The chemical problem here is a mixed surface. SecB, a protein-export chaperone (this one from Limosilactobacillus), presents an exposed strand edge beside helices. Much of the site is greasy, with aliphatic and aromatic side chains that gain by being shielded from water. Running through and around it are polar groups: asparagines, a serine, arginines and backbone atoms that need hydrogen-bonding partners. A binder must therefore cover the oily parts without leaving the polar ones unsatisfied. The starting design was a minibinder of 72 residues that met the site with two helices, called helix 2 and helix 3 below.

Every structure and every outcome described here was computed; nothing has been tested at the bench.

Target, SecB: MVSLNFLGYRVLNFKYERKLDKNIKQGEKIQLEPRIGIHVSYNETTKIATVKMSLDKLEKLPFDLKVMIEGKFEFMYSTDKIPENYMDLLRSNAAAILFPYLRSTVSQLTLLSGEYSPLVLPTIDVRTLMNSKN
Binder, starting design: SEPEKAYEEMKAKLLALAEAGATPKEVANEALRLLFEYAEKLGAGMDEEVENYRYQFLYYSNELMEKVLENQ

Folding the sequences together gives this model.
Amino acid sequence: MVSLNFLGYRVLNFKYERKLDKNIKQGEKIQLEPRIGIHVSYNETTKIATVKMSLDKLEKLPFDLKVMIEGKFEFMYSTDKIPENYMDLLRSNAAAILFPYLRSTVSQLTLLSGEYSPLVLPTIDVRTLMNSKN
Amino acid sequence: SEPEKAYEEMKAKLLALAEAGATPKEVANEALRLLFEYAEKLGAGMDEEVENYRYQFLYYSNELMEKVLENQ
């Protein structure tokens, strides 16, 4: 038997920087291909998983964004040894829970620009994040 | 199938919680509880159908969380 509880999140990095001489033509639609990073560590003594999720790269826009959030989760298991697949469990579940918060943070940051509509990150298949080893 | 029925029940439970006015954190924690219960009962891992429905529910939870966040 295992369980995972979401304890909350916080923003660790929050930056918007307008690029010089870069503009998007009025009415032009840009298909976003965001690069999302996820890092998980687990403390077996405290039973706390620390999960950092970041917008690592977003191109084709007239501004640079850097956003990193950190979520805390309590991971409990009743077996004598930690389950072999625990890191995959942590990564997949944490990504699904944290990504909406990352998306909201990115939208709010770009809304503050005063220039463009809020940027909404597209929904991602959690499986694509599982292939990231960072 | 058994994985499909479990998936539909999990969606219904999570949606009902969200519609009852649960916070994003409460919705997140119910989704996690349902996922771990599903994995324990159905033995997530080598069975492709079980894994596919697990990921579909993760995707659904992500979408529902977004809607709950927008309504704050």

On the target, the strand residues at the site included Val2, Leu4, Phe6 and Leu7, and the helical ones included Leu89, Asn93, Ile97, Tyr101 and Arg127. In the starting design, binder helix 2 lay against the strand and part of the helical surface, with Leu32 and Phe36 among its main contacts. Binder helix 3 covered more of the target's helices, and its Glu66 formed a salt bridge with target Arg103. Each mutant below was compared with the running best at that point.

## A39M, helix 2

The first edit replaced Ala39, a small residue with no steady contact to the target, with methionine. In the event of A39M, affinity for the target would probably increase, so the edit was kept and the mutant became the running best. Met39 now rested against target Leu89. A likely reason is that a longer nonpolar side chain covered a greasy neighbor that alanine could not reach.

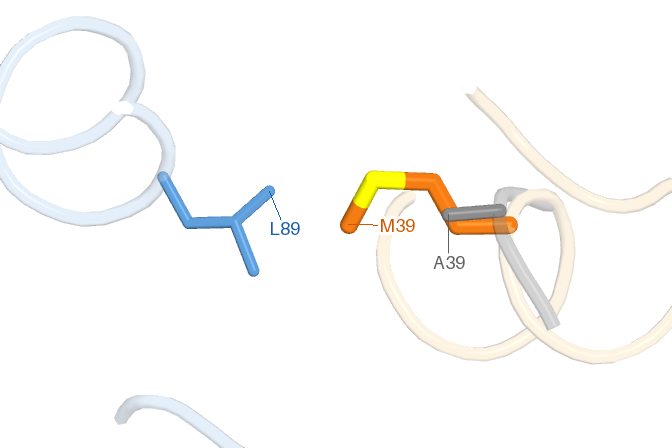
Close-up of A39M, with the old side chain in gray, the new one in orange and target Leu89 in blue. The close-ups each come from a single predicted structure, whose polar contacts are dashed; the discussion ignores those that don't recur across predictions.

## E40I, helix 2

Next door, Glu40 touched target Met1. The edit exchanged its charged side chain for a branched, nonpolar one. The E40I variant was likely to bind the target far less avidly than the running best, and it was dropped. Ile40 still touched Met1, while the binder's Phe36 lost its contact with target Asn93. That one loss hardly accounts for so large a predicted drop, and the contacts offer no fuller explanation.

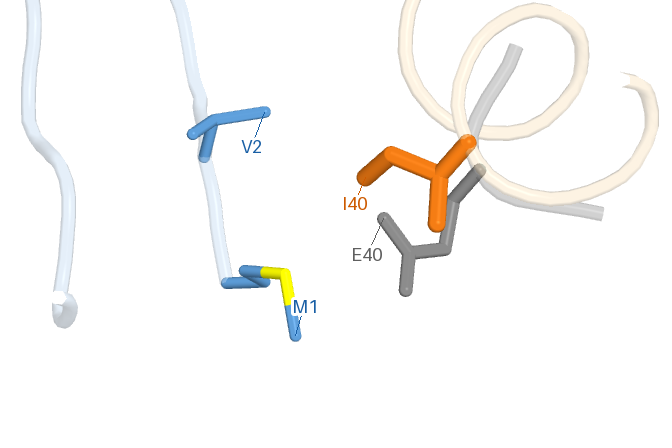
Close-up of E40I, with target residues Met1 and Val2.

## D47S, loop

Asp47 sat in a binder loop and made no steady contact with the target. The edit put a small, neutral serine in place of its negative charge. According to the structural model, D47S increased binding to the target, and it joined A39M in the running best. Ser47 had no steady contact either, so the interface does not show where the predicted gain came from.

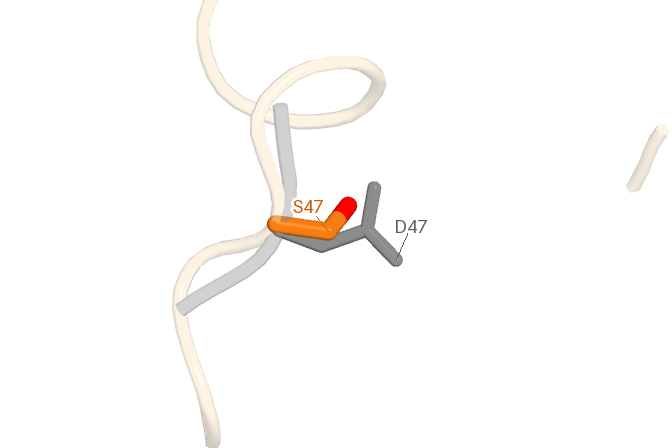
Close-up of D47S, where no target residue is close enough to be drawn.

## Y55L, helix 3

In the running best, Tyr55 lay against target Val126 and Arg127. The edit removed its aromatic ring and left a smaller, wholly nonpolar side chain. In the event of Y55L, affinity for the target would probably decrease, and the running best stood. Leu55 kept Arg127 but lost Val126. The smaller side chain probably covered less of this patch than the tyrosine had.

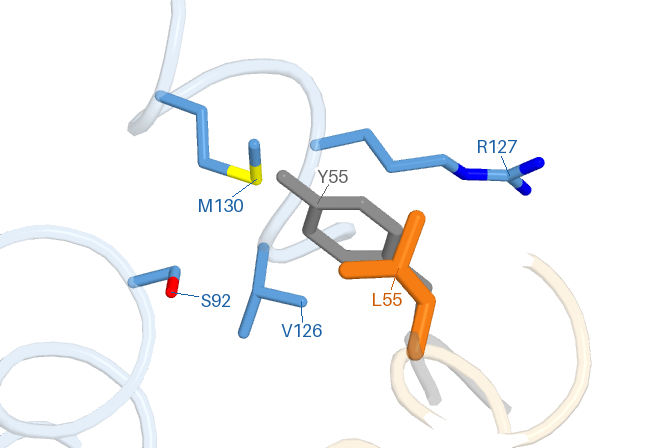
Close-up of Y55L, with target residues Ser92, Val126, Arg127 and Met130.

## A28I, helix 2

Ala28 was a small residue facing target Ile97, and the edit made it much bulkier. The A28I variant was likely to bind the target less avidly than the running best, so alanine stayed. Ile28 itself gained contacts, reaching Phe6 and Tyr101 as well as Ile97, and the binder's Asn29 picked up Asn5. On helix 3, however, Tyr59 lost Ile124 and Asp125, and Met65 lost Ile97. The added bulk may have cost more across the interface than it earned locally.

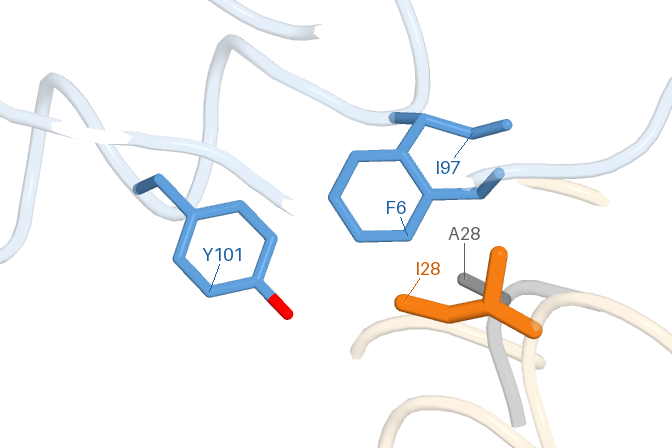
Close-up of A28I, with target residues Phe6, Ile97 and Tyr101.

## L32N, helix 2

Leu32 held a central place, touching target Leu4, Asn5, Phe73, Asn93 and Ile97. The edit kept a similar size but made the side chain polar. According to the structural model, L32N decreased binding to the target, and the edit was not kept. Asn32 formed hydrogen bonds to the backbone of Leu4 and to Asn93, yet of the old nonpolar contacts only Leu4 remained. Phe36 shifted too, gaining Phe75 and Leu89 while losing Ser3 and Asn93; Asn29 gained Asn5, and Glu40 lost Met1. The new hydrogen bonds probably did not repay the lost greasy contact.

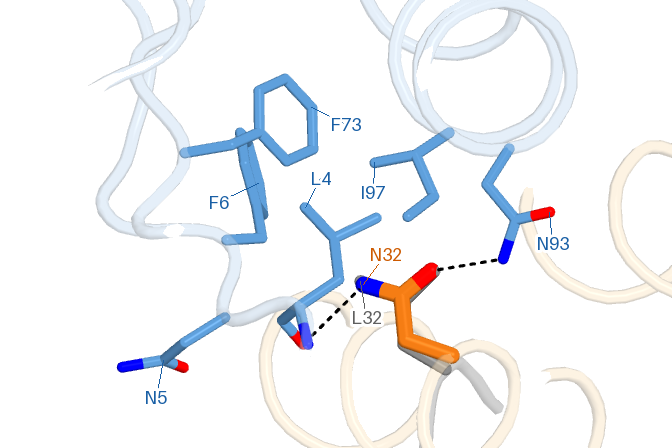
Close-up of L32N, with target residues Leu4, Asn5, Phe6, Phe73, Asn93 and Ile97.

## F36D, helix 2

Phe36 covered target Val2, Ser3, Leu4 and Asn93. This edit traded its large aromatic ring for a short, negatively charged side chain. In the event of F36D, affinity for the target would probably fall sharply, and phenylalanine stayed. The model could not place this mutant reliably on the target, so no new contacts can be described. Loss of the large nonpolar surface may be to blame, though this mutant alone cannot separate the effect of size from that of charge.

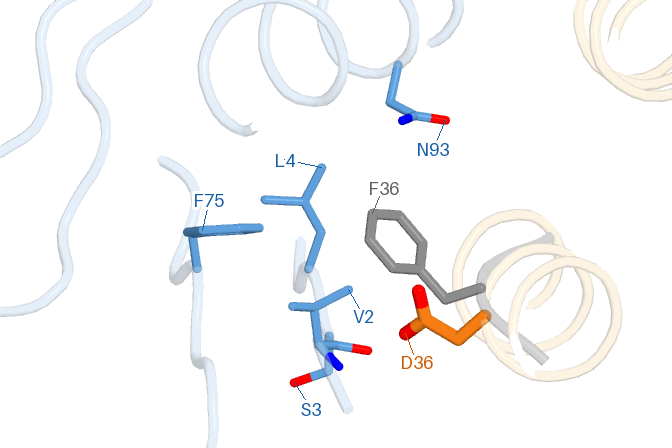
Close-up of F36D, laid onto the earlier design's pose, with target residues Val2, Ser3, Leu4, Phe75 and Asn93.

## N52Q, helix 3

Asn52 made only a light contact with target Arg127. Glutamine carries the same amide group on a longer side chain. The N52Q variant was likely to bind the target about as well as the running best, which was left unchanged. Gln52 made no steady contact with the target. With so little contact there to begin with, there was probably little to lose.

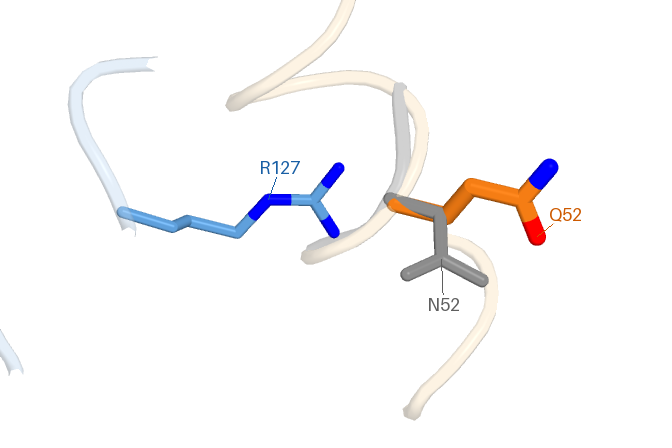
Close-up of N52Q, with target Arg127.

## K25M, helix 2

Lys25 lay along target Phe6 and Leu7 and gave a hydrogen bond to the backbone of Leu7. The edit removed the charge but kept a long side chain. According to the structural model, K25M left binding to the target essentially unaffected, and lysine was retained. Met25 touched Phe6, Leu7 and Gly8 without the hydrogen bond. Elsewhere, Glu40 lost Met1 and Met65 lost Ile97. Wider nonpolar contact may have offset the missing hydrogen bond.

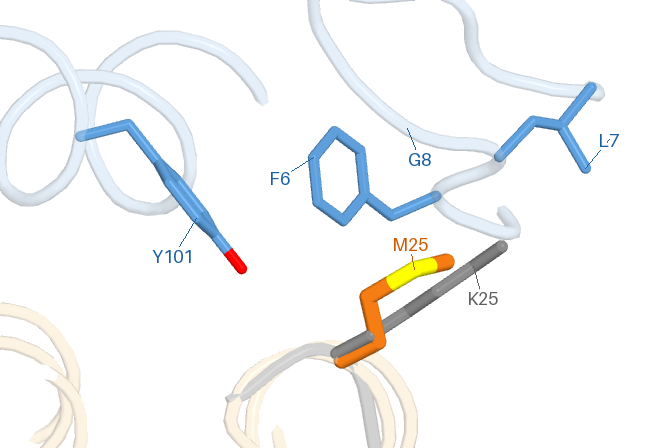
Close-up of K25M, with target residues Phe6, Leu7, Gly8 and Tyr101.

## F36W, helix 2

Back at Phe36, still set against Val2, Ser3, Leu4 and Asn93, this edit kept an aromatic side chain but enlarged it. In the event of F36W, affinity for the target would probably decrease, and the running best held. Trp36 made a hydrogen bond to the backbone of Val2 and touched Val2, Tyr86 and Leu89, but gave up Ser3, Leu4 and Asn93. Tyr55 gained Ser92, Asn62 gained a hydrogen bond to Arg103, and Glu40 lost Met1. The larger ring probably did not fit the place the phenylalanine had filled.

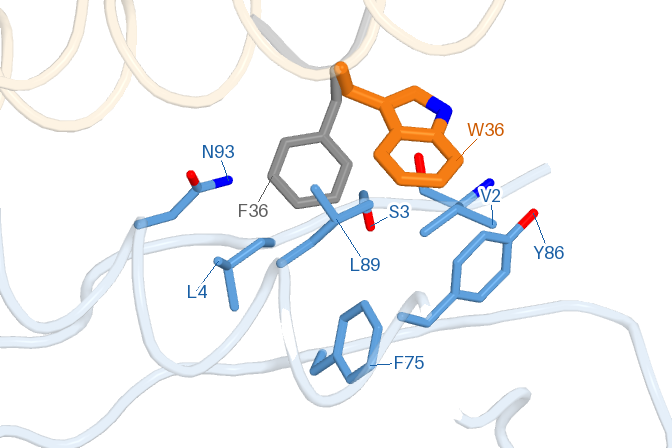
Close-up of F36W, with target residues Val2, Ser3, Leu4, Phe75, Tyr86, Leu89 and Asn93.

## F36E, helix 2

The same phenylalanine was next exchanged for glutamate, which has the charge of aspartate on a longer side chain. The F36E variant was likely to bind the target about as well as the running best, and phenylalanine remained. Glu36 kept Val2 and Ser3 but lost Leu4 and Asn93. Tyr55 again gained Ser92 and Asn62 a hydrogen bond to Arg103, while Met39 lost Leu89 and Leu58 lost Val126. Negative charge alone, then, probably does not explain the aspartate result; the longer side chain may matter.

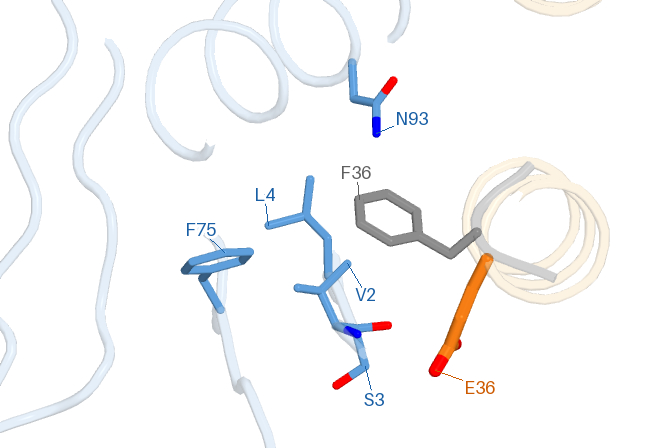
Close-up of F36E, with target residues Val2, Ser3, Leu4, Phe75 and Asn93.

## K25L, helix 2

Lys25, with its contacts to Phe6 and Leu7 and its hydrogen bond to the Leu7 backbone, was this time replaced by leucine, nonpolar like methionine but shorter. According to the structural model, K25L decreased binding to the target, and lysine stayed again. Leu25 touched only Phe6. On helix 3, Tyr59 lost Asp125 and Met65 lost Ile97. The shorter side chain probably could not make up for the hydrogen bond, as the longer methionine may have done.

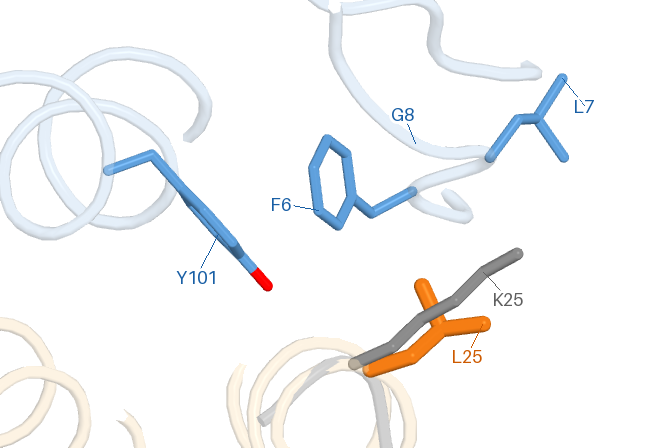
Close-up of K25L, with target residues Phe6, Leu7, Gly8 and Tyr101.

## F36V, helix 2

Another edit at Phe36, with its contacts to Val2, Ser3, Leu4 and Asn93, kept the side chain nonpolar but made it much smaller. In the event of F36V, affinity for the target would probably decrease, and the edit was set aside. Val36 reached only Val2. Leu32 gained Phe6, but Met39 lost Leu89 and Met65 lost Ile97. Being nonpolar was apparently not enough here without sufficient size.

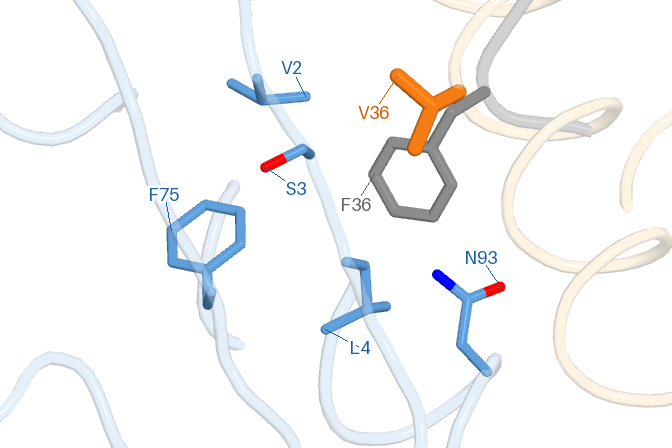
Close-up of F36V, with target residues Val2, Ser3, Leu4, Phe75 and Asn93.

## M39I, helix 2

Met39, brought in earlier, rested against target Leu89. The edit tested a branched nonpolar side chain in its place. The M39I variant was likely to bind the target about as well as the running best, which kept its methionine. Ile39 had only a light contact with Leu89, and Met65 lost Ile97. The shared nonpolar character of the two side chains may explain the similar predictions.

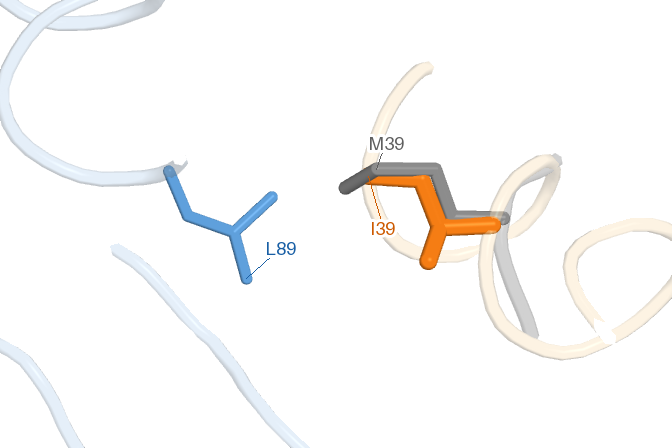
Close-up of M39I, with target Leu89.

## L58I, helix 3

Leu58 touched target Ser92, Asn93, Ala96 and Val126. Isoleucine has the same number of atoms, branched differently. According to the structural model, L58I decreased binding to the target, and leucine stayed. Ile58 kept Ala96 and Val126 but lost Ser92 and Asn93. Arg54 also lost its hydrogen bond to Ser92, and Met65 its contact with Ile97. Since size barely changed, side-chain shape is the likelier cause.

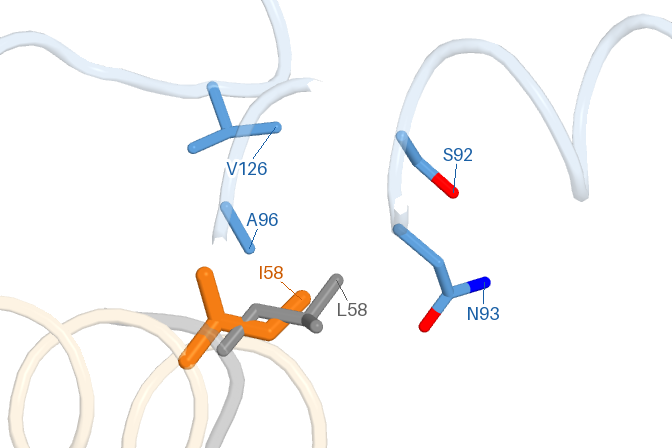
Close-up of L58I, with target residues Ser92, Asn93, Ala96 and Val126.

## L58V, helix 3

The same leucine, with the same four contacts, was then cut down to valine. In the event of L58V, affinity for the target would probably fall sharply, and the running best was unchanged. Val58 kept Ala96 and Val126 and lost Ser92 and Asn93, just as isoleucine had. The contacts therefore do not separate the two mutants, but valine's smaller size may account for the larger predicted loss.

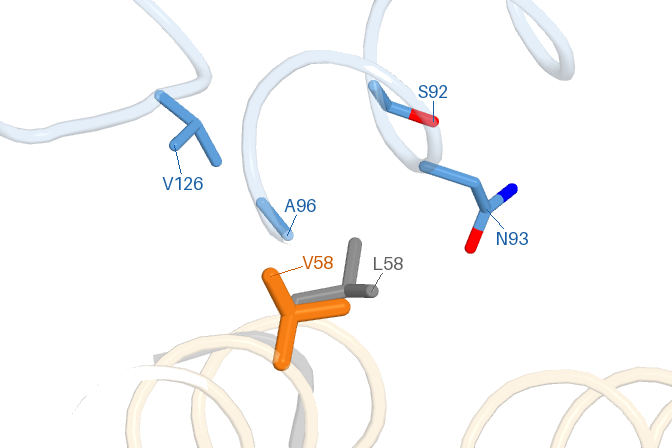
Close-up of L58V, with target residues Ser92, Asn93, Ala96 and Val126.

## L35R, helix 2

Leu35 only grazed target Asn93. The edit introduced a long, positively charged side chain. The L35R variant was likely to bind the target far less avidly than the running best, and it was rejected. Arg35 did form a hydrogen bond to Asn93, but Arg54 lost its own to Ser92, Tyr55 lost Val126 and Leu58 lost Ser92. Placing a charge where a nonpolar residue had been probably disturbed the neighboring contacts.

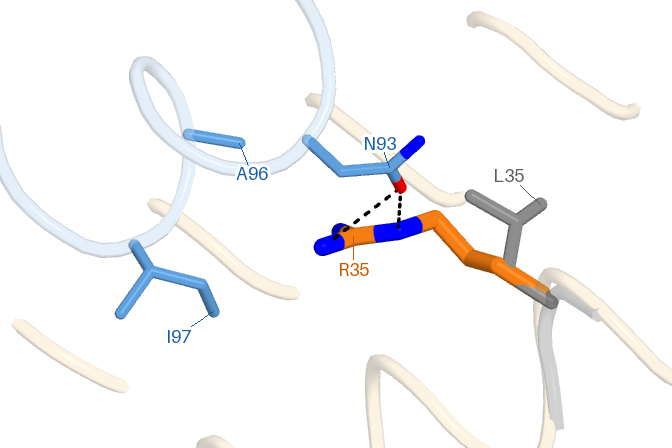
Close-up of L35R, with target residues Asn93, Ala96 and Ile97.

## N29L, helix 2

Asn29 made hydrogen bonds to target Asn5 and to the backbone of Phe6, and also touched the Phe6 side of the strand. Leucine is similar in size but nonpolar. According to the structural model, N29L greatly decreased binding to the target, and asparagine stayed. No dependable placement of the mutant emerged, so its contacts are unknown. A leucine side chain cannot form hydrogen bonds, which is the likeliest reason for the predicted loss.

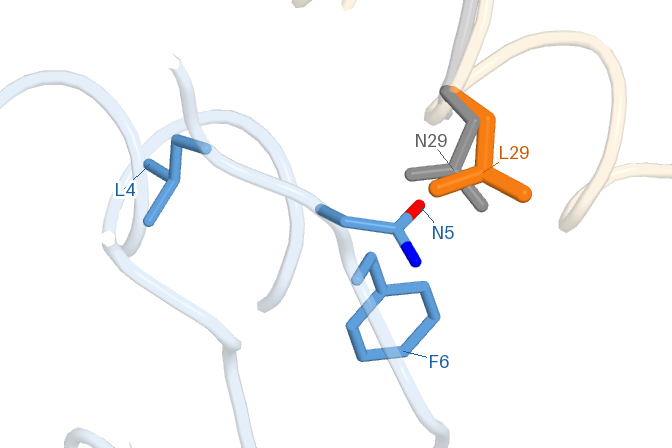
Close-up of N29L, laid onto the earlier design's pose, with target residues Leu4, Asn5 and Phe6.

## N62S, helix 3

Asn62 lay against target Phe99 and Pro100. The edit kept a polar side chain but shortened it. In the event of N62S, affinity for the target would probably increase, and the edit was carried forward. Ser62 touched Ala96 and formed a hydrogen bond to its backbone. Around it, Pro24 gained Tyr101, Glu66 gained Thr123, and Glu70 formed a salt bridge with Arg103; Glu40 lost Met1 and Leu58 lost Val126. The smaller polar side chain may have suited this spot better, though the surrounding changes could have contributed.

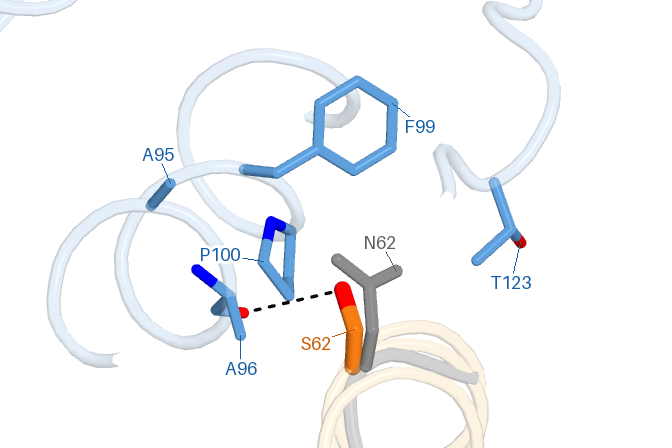
Close-up of N62S, with target residues Ala95, Ala96, Phe99, Pro100 and Thr123.

## The overall best and its lessons

That mutant was the overall best. It carried A39M, D47S and N62S, and was predicted to bind far better than the starting design.

Final design: SEPEKAYEEMKAKLLALAEAGATPKEVANEALRLLFEYMEKLGAGMSEEVENYRYQFLYYSSELMEKVLENQ

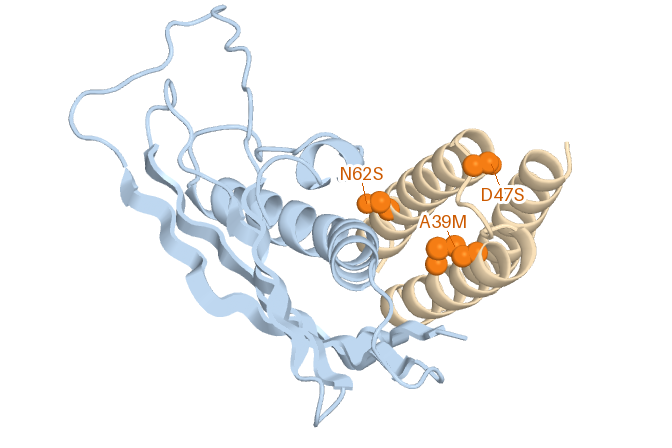
The whole final complex, with the target in pale blue, the binder in pale orange and the side chains that differ from the start shown as orange spheres.

On helix 2, the predictions favor a nonpolar side chain at 32, facing Leu4, Asn93 and Ile97, and at 39, beside Leu89, where methionine and isoleucine fared alike. Position 28 favors small alanine over isoleucine. Position 29 favors asparagine, whose hydrogen bonds serve the strand. Position 25 accepts lysine or methionine, but not leucine. Position 36 is less simple: phenylalanine and glutamate were predicted to be about equal, while tryptophan, valine and especially aspartate were worse.

On helix 3, the predictions favor tyrosine over leucine at 55, leucine over its branched relatives at 58, and serine over asparagine at 62. Tyr59, Met65, Glu66 and Leu69 also line the final interface, with Glu66 and Glu70 pairing with Arg103, but none of these was varied, so their importance is only inferred.

What to avoid, by the same predictions, is arginine at 35, isoleucine at 40, and any trade of well-placed nonpolar contact for a new hydrogen bond alone, as at 32. Serine at 47 was favored over aspartate for reasons the contacts do not show.